# Antibody mutations at the surface of a Pseudomonas ThiS family protein

The antibody Fv studied here covers a patch of strands and loops on a ThiS family protein from Pseudomonas. The strands expose isoleucine, leucine and valine side chains, while the loops present a pair of aspartates and a histidine.

Target sequence: MPQIIIASQFADLTNGRKTWALPCANALQLMEGLRVDEPLLYSAIVEGDYRLKPFISLVIDDIPYADEEQWSEIPLNAHSTALIISAVAGG

Starting antibody: VH: EVQLVQSGAEVKKPGESLKISCKGSGYNFNENYIAWVRQMPGKGLEWMGMIYPYFNVARYSPSFQGQVTISADKSITTAYLQWSSLKASDTAMYYCARGNFGYDKAYPYWGQGTLVTVSS VL: DIVMTQTPLSSPVTLGQPASISCRSSQSLRRPKRGNLLSWLQQRPGQPPRLLIYKASDRFSGVPDRFSGSGAGTDFTLKISRVEAEDVGVYYCMQTYQSPKTFGGGTKVEIK

All structures and binding outcomes here are computed estimates, and none has been measured. Antibody residues carry H: for the heavy chain or L: for the light chain, and unprefixed residues belong to the target. Numbering runs sequentially along each chain. Each trial modifies the current lead, the best design so far, and is compared with it.

## Trial 1

What happens with H:Y52F + L:R31K?

Prediction: The pair scores far below the starting design. H:Y52 in CDR-H2 hydrogen-bonds to D62 and T81, while L:R31 in CDR-L1 lies against I63 and P75 and bonds to Y65. Losing the hydroxyl or the guanidinium group could matter, but the variant cannot be placed reliably, and neither mutation can be singled out.

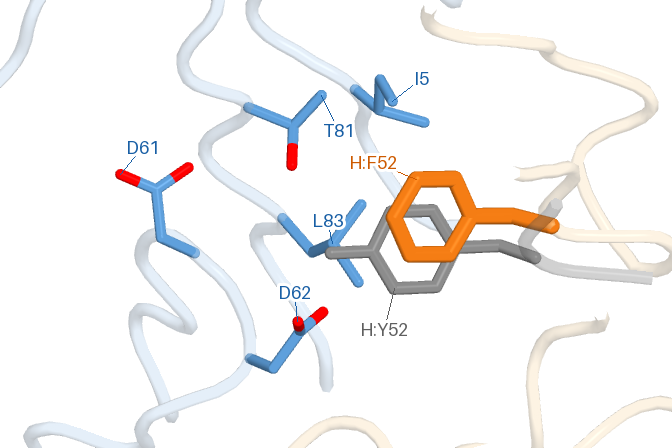
H:Y52F is shown with the old side chain in gray, the new one in orange, and target I5, D62 and T81 in blue. These views use one predicted model apiece and draw its polar contacts as dashes; some don't hold up in repeat predictions, and the text doesn't count them.

## Trial 2

How does H:Y33N fare?

Prediction: It scores about level with the start and is not kept. In CDR-H1, a ring resting on D62 gives way to an amide that hydrogen-bonds to it, while H:R59 loses its packing with T81. The polar gain may offset the lost packing.

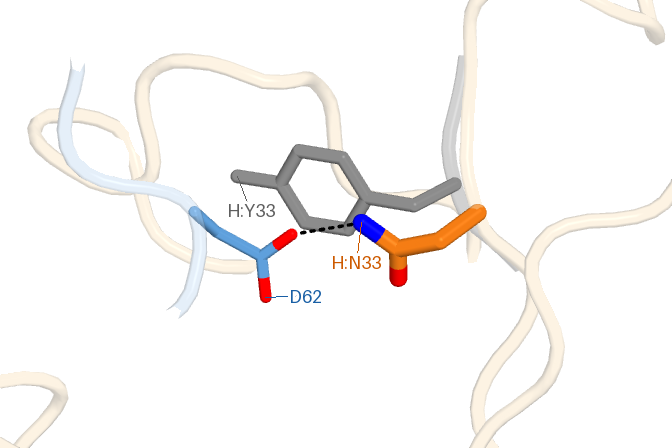
H:Y33N appears beside target D62.

## Trial 3

What follows from H:R59G + L:P100S?

Prediction: This variant scores far below the start. H:R59 in CDR-H2 bonds to the backbone of A78 and H79, whereas L:P100 in CDR-L3 only grazes H79. Stripping away the arginine side chain seems the likelier cause, though there is no dependable model of the new complex and the mutations come together.

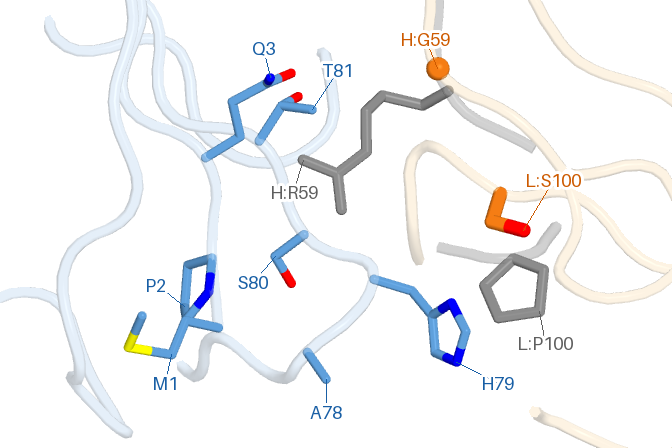
H:R59G + L:P100S is shown with target A78, H79 and T81.

## Trial 4

What does L:S99N do?

Prediction: It scores far above the start and becomes the current lead. The CDR-L3 serine already bonds to D61, touches H79 and uses its backbone to bond to N77. Asparagine keeps these contacts, packs against D61, and adds hydrogen bonds from its own backbone to D61 and from its side chain to the backbone of H79. The longer amide appears to bridge the two target loops better.

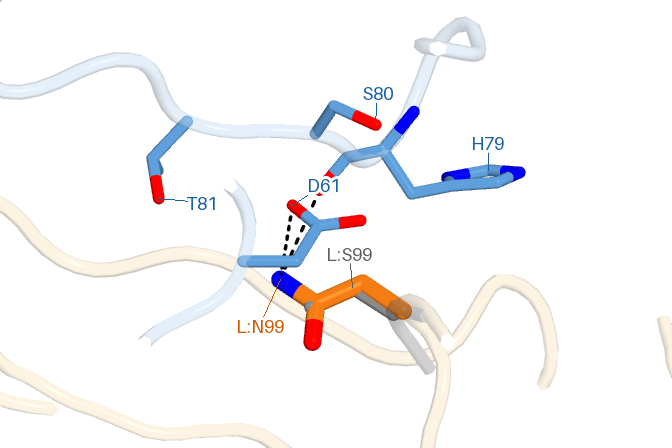
L:S99N appears with target D61, H79, S80 and T81.

## Trial 5

Where does H:R59Y stand?

Prediction: Tyrosine scores far below the current lead. In that design, arginine bonds to Q3 and the backbone of M1, A78, H79 and S80. Tyrosine still lies against H79 and T81 but bonds only to H79. A single hydroxyl probably cannot replace arginine's spread of hydrogen-bond donors.

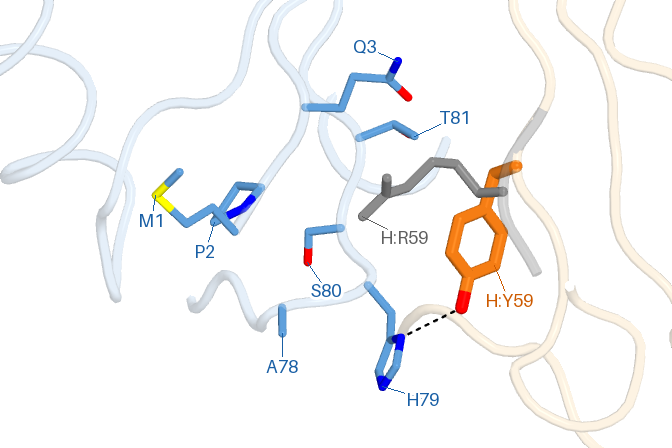
H:R59Y is shown among target M1, Q3, A78, H79, S80 and T81.

## Trial 6

What is the effect of L:K101N?

Prediction: The mutation scores far below the current lead. This CDR-L3 lysine forms a salt bridge with D62 and bonds to the backbone of D61. The variant has no reliable placement, but a shorter, neutral side chain presumably serves this acidic loop poorly.

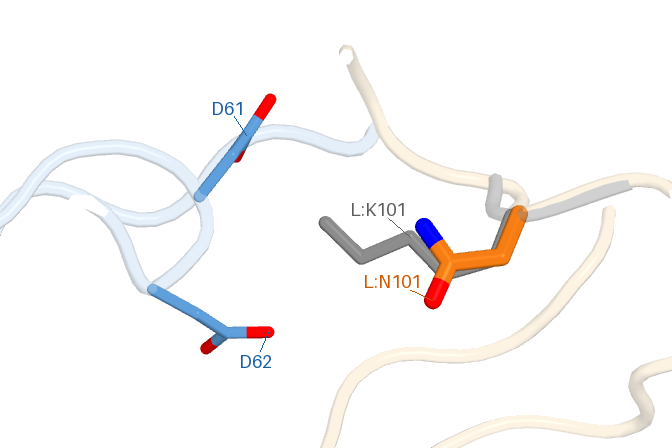
L:K101N, laid onto the earlier design's pose, appears with target D61 and D62.

## Trial 7

How does L:R34Y compare?

Prediction: It scores far below the current lead. Both CDR-L1 side chains touch I63 and P64 and bond to the P64 backbone, so local contacts do not explain the drop. Elsewhere, H:Y52 loses a bond to the D62 backbone and H:F101 loses contact with I85. Removing a positive charge near an acidic surface may also contribute.

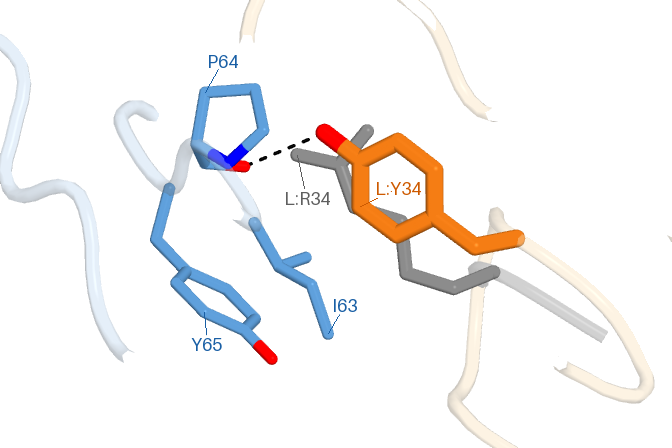
L:R34Y is shown beside target I63, P64 and Y65.

## Trial 8

What comes of H:D104M?

Prediction: Methionine scores above the current lead and is carried forward with L:S99N. The CDR-H3 aspartate has no consistent target contact, whereas methionine rests on P64. L:R34 also gains a salt bridge with E68, although L:Y97 leaves P75. Both the nonpolar contact and the removal of a negative charge plausibly help.

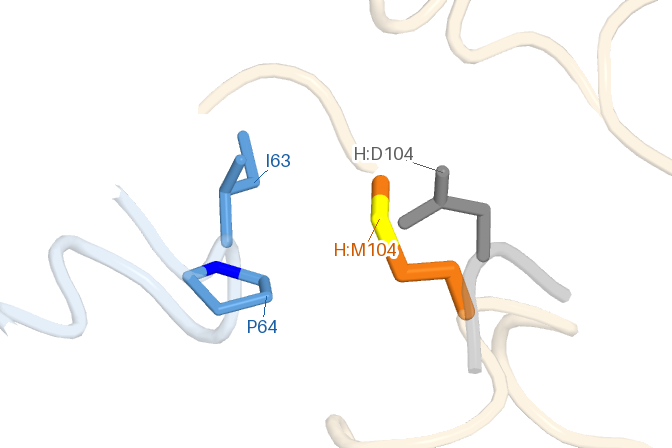
H:D104M appears with target I63 and P64.

## Trial 9

What happens with H:F55I + L:R31V?

Prediction: Together they score far below the current lead. The CDR-H2 phenylalanine spans I5, A7, L83 and I85, but isoleucine reaches only I5. L:V31 touches Y65 without arginine's hydrogen bond or its contacts with I63 and P75. Both replacements cover less surface, and either could be responsible.

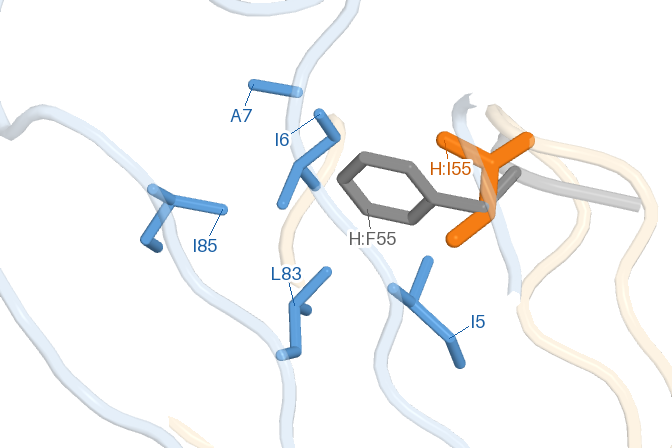
H:F55I is shown with target I5, A7, L83 and I85.

## Trial 10

How does H:Y33H fare?

Prediction: Histidine scores below the current lead. It retains tyrosine's packing with D62 and adds a hydrogen bond, but H:Y52 loses its bond to T81, H:R59 its packing there, and L:N99 its bond to the H79 backbone. As with asparagine, bonding to D62 brings no net gain, and here the wider losses may tip the balance.

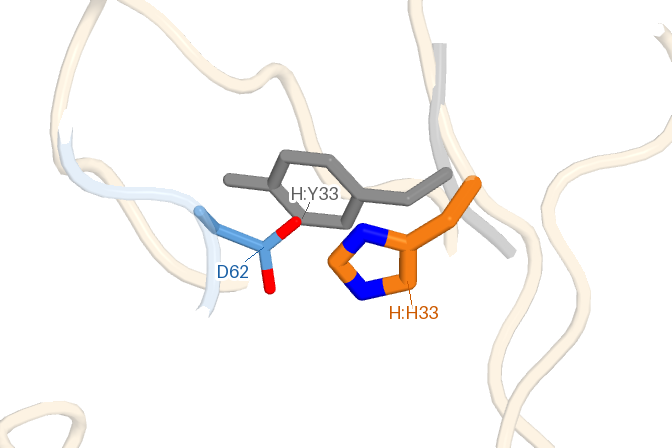
H:Y33H appears next to target D62.

## Trial 11

What does H:V57L + L:R31Y do?

Prediction: The combination scores far below the current lead. H:V57 in CDR-H2 touches I5, and L:R31 contacts I63, Y65 and P75. Bulkier replacements might fit poorly, but the modelled complex is too uncertain to show how.

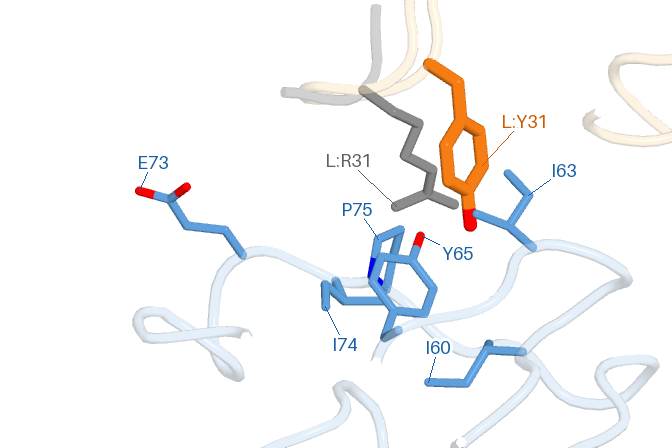
L:R31Y is shown among target I63, Y65, E73 and P75.

## Trial 12

What about L:R31Y alone?

Prediction: It scores far below the current lead. Tyrosine keeps the contact with I63 but loses P75 and the bond to Y65, suggesting that arginine's reach and polar tip suit this spot. This mutation could account for the previous result, leaving the effect of H:V57L unknown.

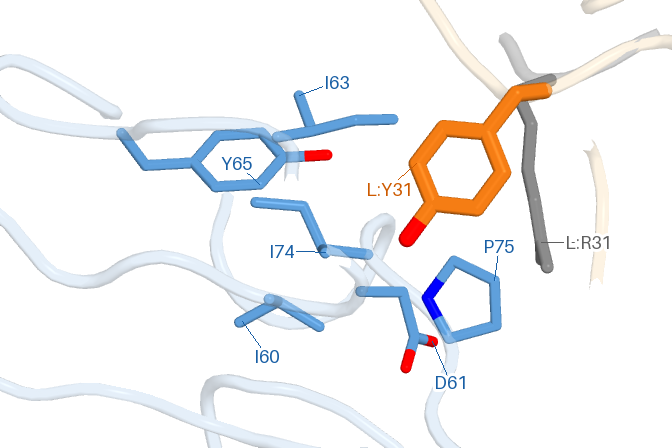
L:R31Y appears with target I63, Y65 and P75, with the old binder laid onto the new pose.

## Trial 13

Where does H:Y103L + H:P108E stand?

Prediction: The pair scores roughly even with the current lead and is not kept. Neither CDR-H3 position holds a lasting target contact before or after, which may explain the tolerance. The salt bridge from L:R34 to E68 disappears without an evident net cost.

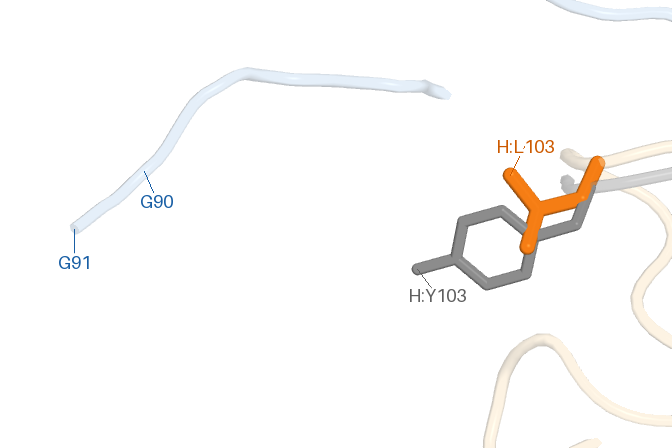
H:Y103L is shown with target G90 and G91.

## Trial 14

What is the effect of H:M50Y?

Prediction: This variant scores far below the current lead. The CDR-H2 methionine only brushes D62, and the variant yields no trustworthy arrangement on the target. The contacts do not explain the result, though a rigid ring might crowd its neighbours.

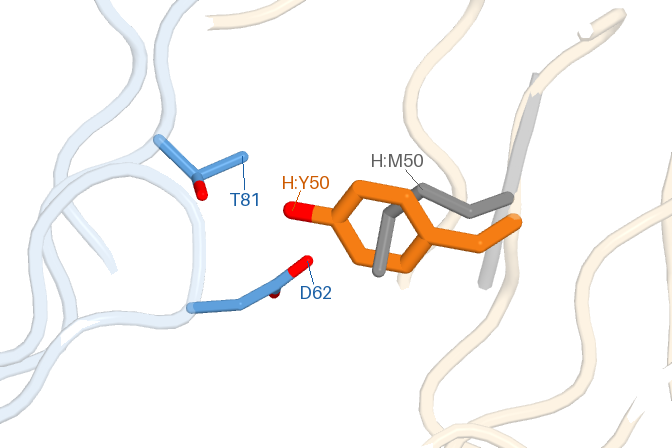
H:M50Y, laid onto the earlier design's pose, appears with target D62 and T81.

## Trial 15

How does H:K105G + L:R34K compare?

Prediction: The pair scores above the current lead, and both mutations are carried forward. In CDR-H3, a lysine without lasting target contact becomes a glycine that skims D62. L:K34 preserves arginine's contacts with I63, Y65 and the P64 backbone, but not the E68 salt bridge. H:M104 moves from P64 to I63, and L:N99 loses its side-chain bond to D61. Glycine may let the loop settle differently, but neither mutation can be credited alone.

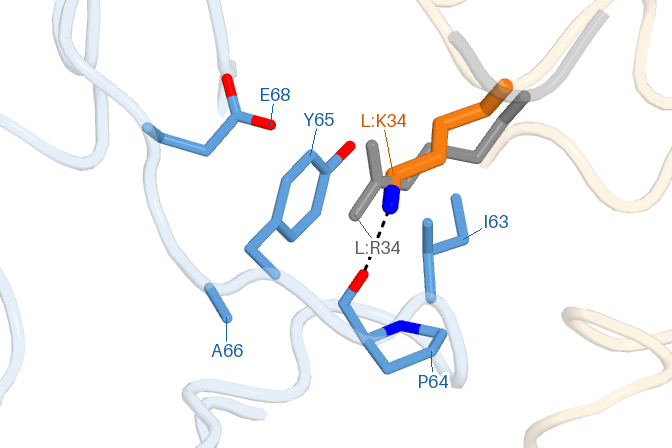
L:R34K is shown with target I63, P64, Y65 and E68.

## Trial 16

What follows from H:F55N + L:K33I?

Prediction: These mutations score far below the current lead. H:F55 covers I5 and L83, whereas asparagine contacts K18 and bonds to its backbone. In CDR-L1, L:K33 only grazes D67, and isoleucine finds no regular partner. The antibody shifts, and H:Y52 loses its bonds to D62 and T81. Loss of the aromatic ring is the likelier cause, though it is not isolated.

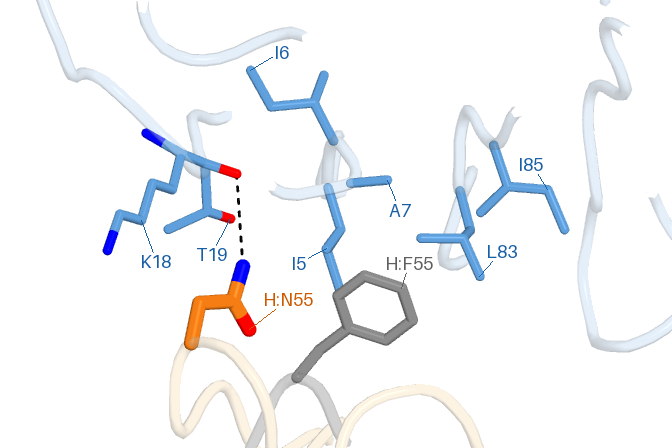
H:F55N appears with target I5, K18 and L83.

## Trial 17

What comes of H:N30R?

Prediction: Arginine scores about the same as the current lead and is not kept. The CDR-H1 asparagine lightly touches L83 and I85, while arginine reaches the backbone of S86. A bond at the rim may gain little over contact with water.

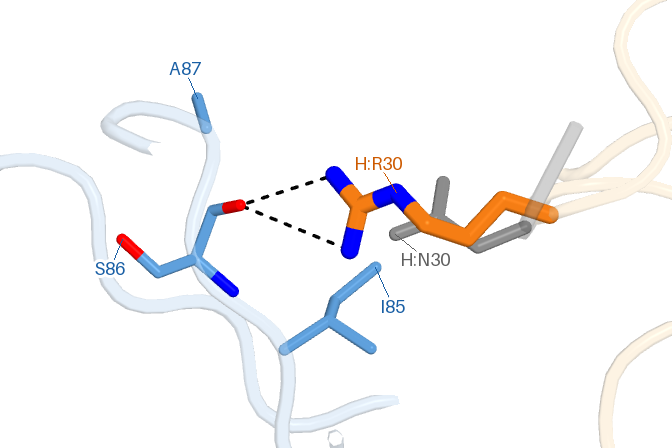
H:N30R is shown beside target I85, S86 and A87.

## What does this target want from a binder?

The best design overall carries L:S99N + H:D104M + H:K105G + L:R34K. It scores far above the start, and its interface is predicted with confidence.

Final antibody: VH: EVQLVQSGAEVKKPGESLKISCKGSGYNFNENYIAWVRQMPGKGLEWMGMIYPYFNVARYSPSFQGQVTISADKSITTAYLQWSSLKASDTAMYYCARGNFGYMGAYPYWGQGTLVTVSS VL: DIVMTQTPLSSPVTLGQPASISCRSSQSLRRPKKGNLLSWLQQRPGQPPRLLIYKASDRFSGVPDRFSGSGAGTDFTLKISRVEAEDVGVYYCMQTYQNPKTFGGGTKVEIK

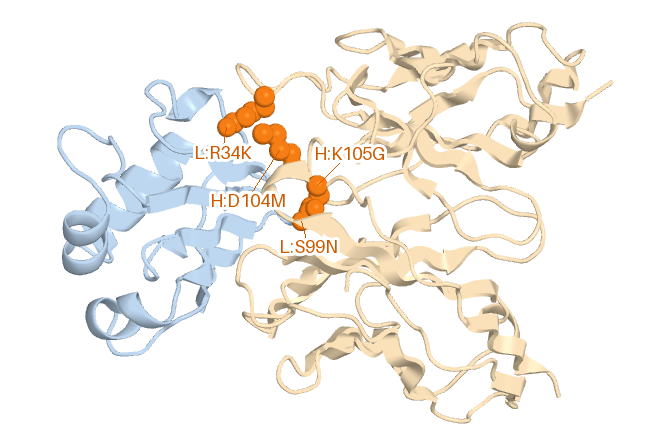
The whole final complex shows the target in pale blue, the antibody in pale orange and the side chains that differ from the start as orange spheres.

Around the target's D61, D62 and H79, the predictions favor well-placed polar groups: the charge of L:K101, the bridging amide of L:N99 and the hydrogen-bond donors of H:R59. H:Y52 links D62 and T81, although its replacement is tested only in a pair.

On the strands, they favor broad nonpolar coverage. H:F55 lies over I5 and L83, again with support only from paired mutations, and the untested H:F101 covers V59, L83 and I85. Near I63 and P64, the preference is for long, flexible side chains: H:M104, L:R31, and either L:R34 or L:K34, the latter alongside H:G105.

The predictions argue against tyrosine in place of H:M50, H:R59, L:R31 or L:R34, and against a short, neutral replacement for L:K101. An added hydrogen bond is not enough by itself, as the mutations of H:Y33 and H:N30 illustrate, so each new contact should be weighed against those lost elsewhere.